Side-chain substitutions in a minibinder against a MarR family regulator

The target was a DNA-binding MarR family transcriptional regulator from Leptospiraceae, possibly a single domain of it: MFLLDDQIGFNLNRVALLFRRELIRCLKDFQLSPEQWQVLAMLWQKGTLSQKQIIELTLQDAPSASKMIRRMKLAGLIQIEVSKLDKRSTLISLSAKGKSLEKVLPKKILLHFDPILSTMPEKNRKTFLILLKQFRMVFGDEVKR

The starting binder was a helical protein of 85 residues: MSEEKKKKLEKLKKKLEKLFDEFDEAAKAYLKARKKGGKGLEKVRKMLKELYKDFDEVIKESKDFKELRDIFEVFRIAVKAILKQ

The site was a helical surface on which the target's nonpolar Phe30, Ala96, Leu101, Val104 and Leu111 lay among charged residues: the basic Lys97, Lys103, Lys107 and Lys108, and the acidic Asp29 and Asp114. The binder faced it with helices 1 and 3 and served as the current lead until a variant surpassed it. All structures and binding outcomes described here were predicted by computation, not measured.

Trial 1 made the substitution Ile82Lys in helix 3, and computed binding went down sharply. The isoleucine had rested against the target's Leu111, whereas the lysine variant could not be placed reliably on the target. A charge was probably costly to accommodate where nonpolar side chains had met.

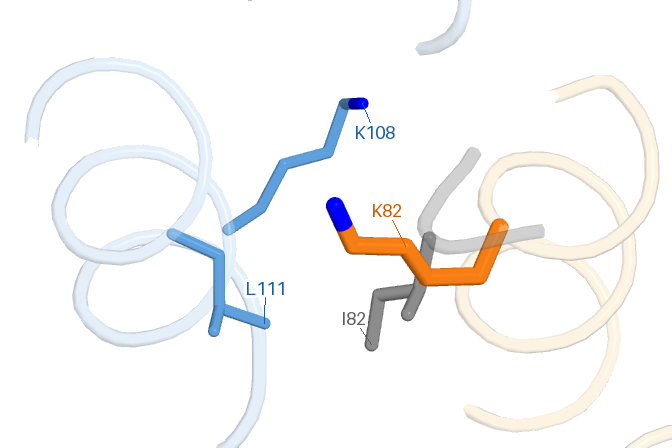
Ile82Lys beside target Lys108 and Leu111, with the old side chain in gray, the new one in orange and target residues in blue. Dashes in these pictures mark polar contacts in a single prediction; the text counts only contacts that most of the models share.

In trial 2, Asp24Gln in helix 1 lowered computed binding. The aspartate had formed a salt bridge with the target's Lys107, and with glutamine the binder's position became uncertain. Glutamine can form hydrogen bonds but is neutral, which suggested that the negative charge itself mattered.

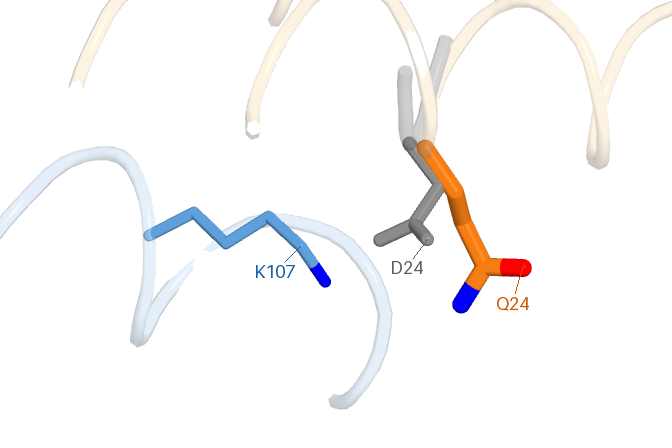
Asp24Gln beside target Lys107.

Trial 3 tested Phe20Glu, one turn earlier in helix 1. Computed binding went up, and the variant became the current lead. Phenylalanine had lain against the target's Lys103; glutamate preserved that contact and added a salt bridge, although the binder's Tyr30 lost touch with target Leu111. Lysine has a hydrocarbon stem and a charged tip, and glutamate probably did better by engaging both.

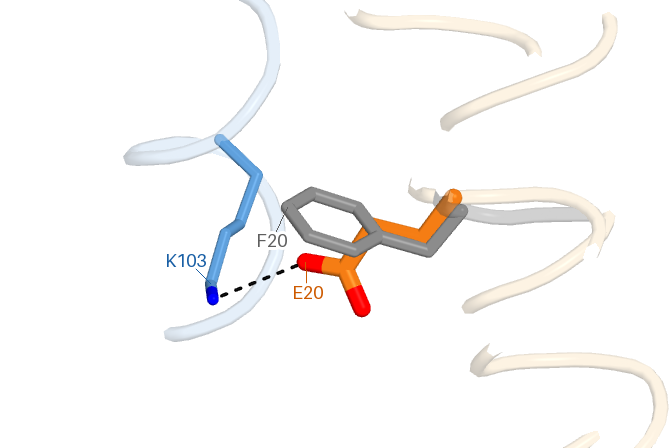
Phe20Glu beside target Lys103.

With Ala78Leu in helix 3, trial 4 sent computed binding far down. The alanine's methyl group had fitted against the target's Phe30 and Val104, and no dependable arrangement emerged for the variant. Leucine matched those neighbors in chemistry, so the likely difficulty was its size.

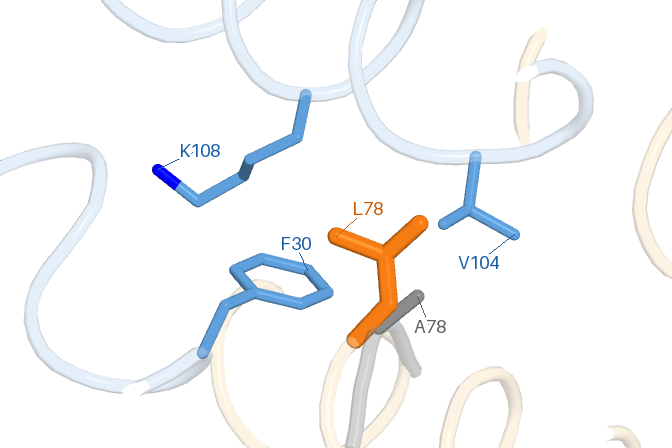
Ala78Leu laid onto the earlier design's pose, with target Phe30, Val104 and Lys108.

Trial 5 introduced Ile71Met in helix 3, and computed binding fell. Methionine touched the target's Ala96 and Ser100 just as isoleucine had, and the binder's Val74 also reached Ser100. The contacts did not explain the loss, though a more flexible side chain may have cost more to hold in place.

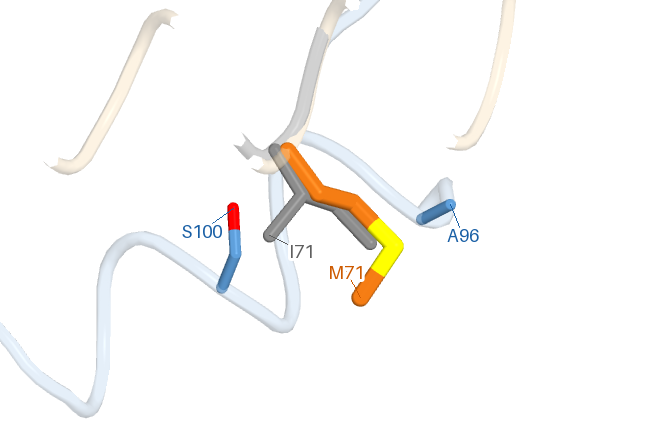
Ile71Met beside target Ala96 and Ser100.

The substitution in trial 6, Ala81Ser in helix 3, raised computed binding and was carried forward. Alanine had simply touched the target's Asp29 and Lys108. Serine stayed against both and hydrogen-bonded to them, while its backbone also bonded to Lys108. Elsewhere, the binder's Tyr30 returned to target Leu111, Gln85 bonded to that leucine's backbone, and Lys84 settled against target Asp29. A hydroxyl group apparently suited the charged surroundings while adding little bulk.

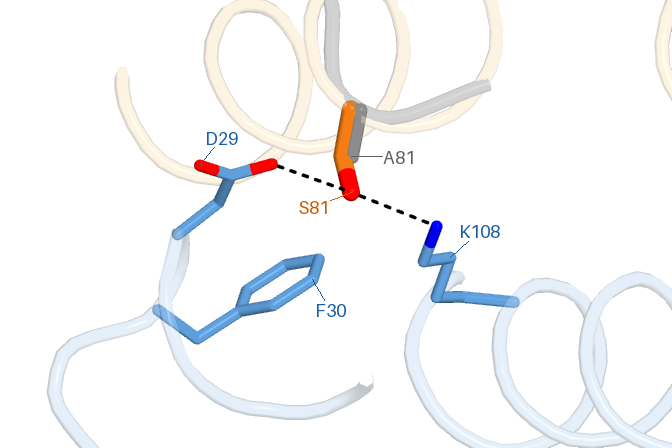
Ala81Ser among target Asp29, Phe30 and Lys108.

Trial 7 made Arg34Gln in helix 1; computed binding went up, and glutamine joined the current lead. Like arginine, it hydrogen-bonded to the backbone of target Leu111 and touched Pro115, though it no longer pressed against the leucine. The new contacts arose elsewhere: the binder's Lys35 formed a salt bridge with target Asp114, and its Gln85 a hydrogen bond with target Lys108. The benefit may thus have been indirect, with a shorter, neutral residue letting others find partners.

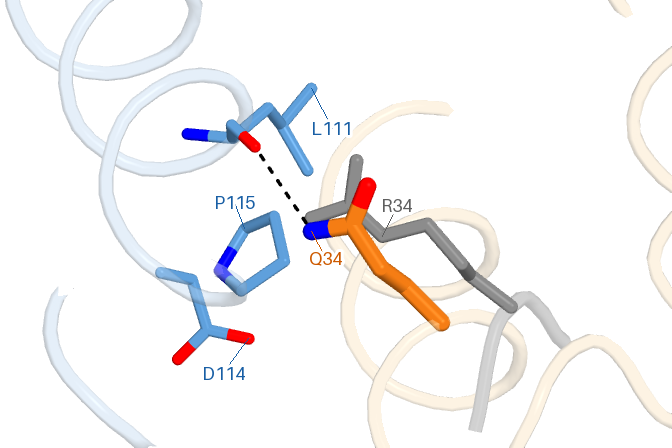
Arg34Gln near target Leu111, Asp114 and Pro115.

Trial 8 combined Tyr30Lys + Ile71Leu + Ile82Lys + Gln85Glu, and computed binding dropped steeply. In the current lead, Tyr30, Ile82 and the terminal Gln85 had all converged on the target's Leu111, while Ile71 met target Ser100. The variant had no well-defined position on the target. Surrounding a leucine with charges was a plausible cause, and Ile82Lys had already been harmful alone, but the share of each substitution could not be separated.

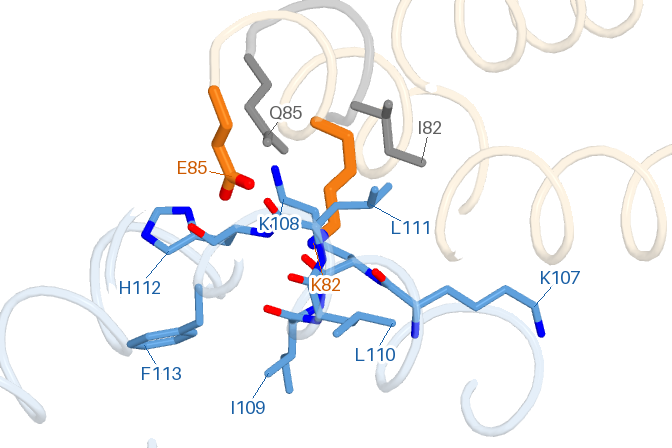
Gln85Glu and Ile82Lys laid onto the earlier design's pose, with target residues Lys107 through Phe113.

In trial 9, Ser81Val brought computed binding down by a large margin. Serine had hydrogen-bonded to the target's Asp29 and Lys108 and lain against Phe30; with valine, the modelled complex was unreliable. Valine lacks the hydroxyl, as did the earlier alanine, but it is also branched and bulkier, so crowding may have compounded the loss of hydrogen bonds.

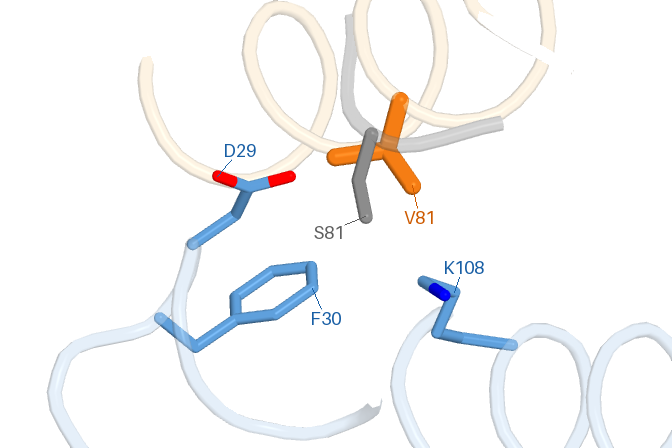
Ser81Val among target Asp29, Phe30 and Lys108.

Trial 10 combined Lys28Asp + Lys35Arg + Val58Gly + Ile77Val. Computed binding rose, and all four passed into the current lead. In helix 1, Lys28 had lacked a stable partner, whereas aspartate formed a salt bridge with the target's Lys107, and Arg35 maintained the bridge to target Asp114. Position 58 in helix 2 made no lasting target contact in either form, and Val77 in helix 3 touched target Asp29 and Phe30 as isoleucine had. The charge reversal at 28 offered the most evident explanation, but no variant tested it alone.

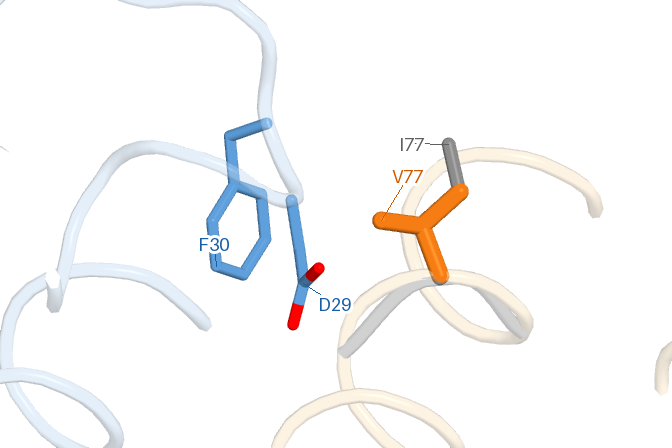
Ile77Val beside target Asp29 and Phe30.

Ala27Gly in helix 1, tested in trial 11, left computed binding about level and was not adopted. Alanine had rested on the target's Lys107, while glycine only grazed Lys107 and Leu111. The binder's Asp24 gained a backbone hydrogen bond to Lys107, so the methyl group perhaps contributed little or had its loss offset.

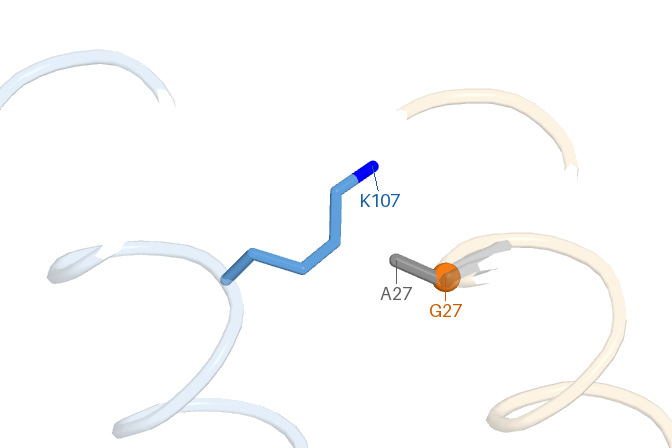
Ala27Gly beside target Lys107.

Trial 12 tried Tyr30Arg in helix 1, with essentially no change in computed binding, and the current lead kept its tyrosine. Both residues lay against the target's Leu111, although in the variant the binder's Gln34 lost contact with target Pro115. Arginine's long stem could presumably stand in for the aromatic ring.

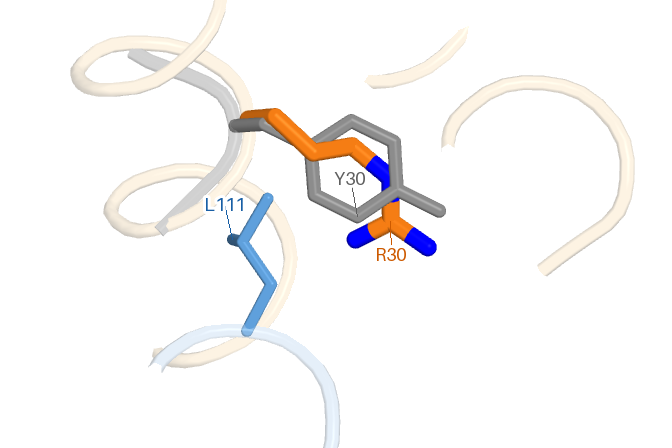
Tyr30Arg beside target Leu111.

Trial 13 made Ile71Lys, and computed binding went down. Where isoleucine had sat against the target's Ala96 and Ser100, lysine made only glancing contact, and the binder's Val74 traded target Lys97 for Ser100. Taken with the methionine result, this suggested that a compact, branched side chain suited the position better than a long, flexible one. Positive charge near the target's lysines may have added to the cost.

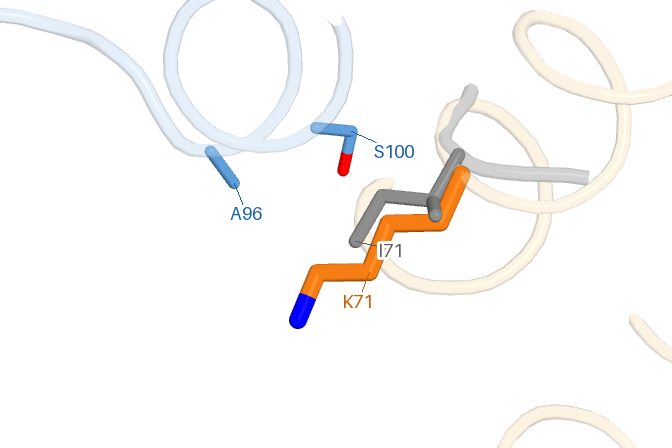
Ile71Lys beside target Ala96 and Ser100.

In trial 14, Glu20Arg + Asp28Ala + Arg35Asn + Ala78Thr produced a large fall in computed binding. The salt bridges from positions 20 and 28 to the target's Lys103 and Lys107 vanished, and that from 35 to target Asp114 gave way to hydrogen bonds from Asn35 and Gln34. Thr78 still touched target Phe30 and Val104, but the binder's Ala27, Phe75 and Ser81 each lost an interaction with a target lysine. Lost charge pairing was a likely cause and extra bulk at 78 a possible one; the trial could not distinguish them.

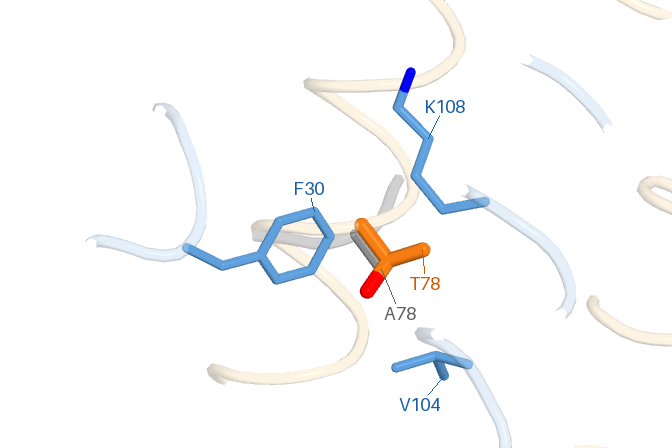
Ala78Thr among target Phe30, Val104 and Lys108.

Trial 15 introduced Phe23Leu in helix 1, which lowered computed binding. The ring had pressed against the target's Val104, which leucine scarcely reached. The binder's Val74 also lost contact with Val104, as did its Ala27 with target Lys107. Nonpolar character alone seemed insufficient without the reach of the larger side chain.

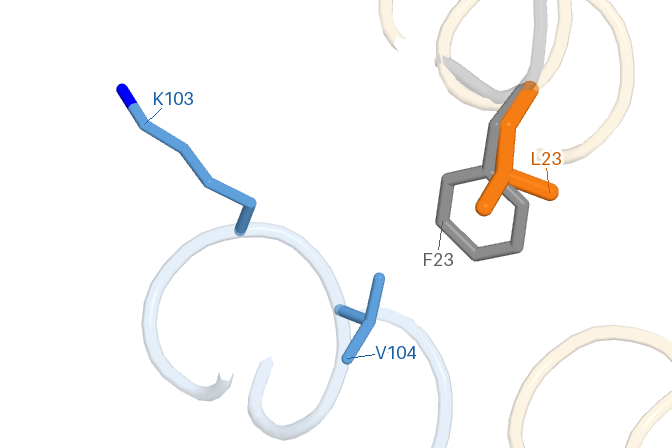
Phe23Leu beside target Lys103 and Val104.

With Ala78Gly in trial 16, computed binding held roughly steady, and the current lead was retained. Glycine barely brushed the target's Phe30 and Val104, against which alanine had nestled, while the binder's Val74 gained contact with target Ser100. Set beside the leucine result, this implied that the position tolerated a small gap much better than extra volume.

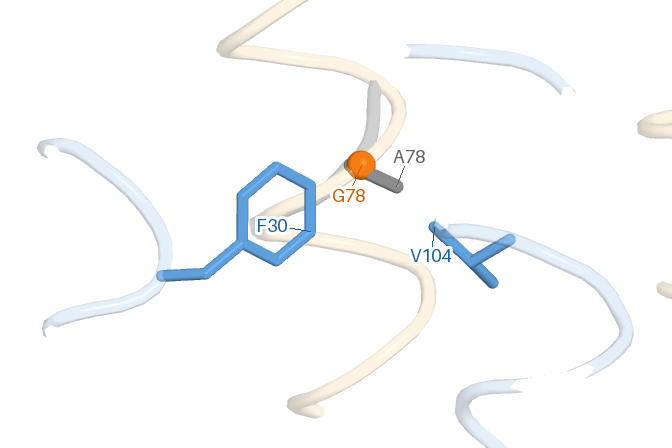
Ala78Gly beside target Phe30 and Val104.

The best design overall came from trial 10 and carried Phe20Glu + Lys28Asp + Arg34Gln + Lys35Arg + Val58Gly + Ile77Val + Ala81Ser. Its computed binding stood far above that of the start, and its interface was predicted with confidence.

Its sequence was: MSEEKKKKLEKLKKKLEKLEDEFDEAADAYLKAQRKGGKGLEKVRKMLKELYKDFDEGIKESKDFKELRDIFEVFRVAVKSILKQ

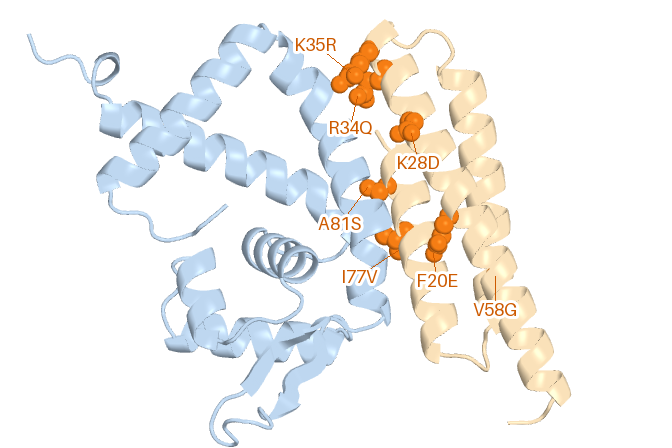
The whole final complex, with the target in pale blue, the binder in pale orange and the side chains that differ from the start as orange spheres.

Against this target, the predictions favored a closely fitted nonpolar center. On the binder, that meant a large aromatic residue at 23 for target Val104, isoleucine at 71 for Ala96 and Ser100, isoleucine at 82 for Leu111, and alanine or glycine at 78, opposite Phe30 and Val104. The binder's Val74 and Phe75 also lay in this center but were never varied, while positions 27 and 30 tolerated the single substitutions tried.

Around the center, the predictions favored acidic binder residues at 20 and 24, and probably 28, facing the target's Lys103 and Lys107. They also favored a small hydroxyl side chain at 81 between target Asp29 and Lys108, and glutamine over arginine at 34. A basic residue at 35 paired with target Asp114, although its contribution was never isolated. The changes to avoid, by the same predictions, were bulk at 78, a branched nonpolar residue at 81, lysine at 82, long flexible side chains at 71, a shorter one at 23, and removal of the negative charges facing the target's lysines.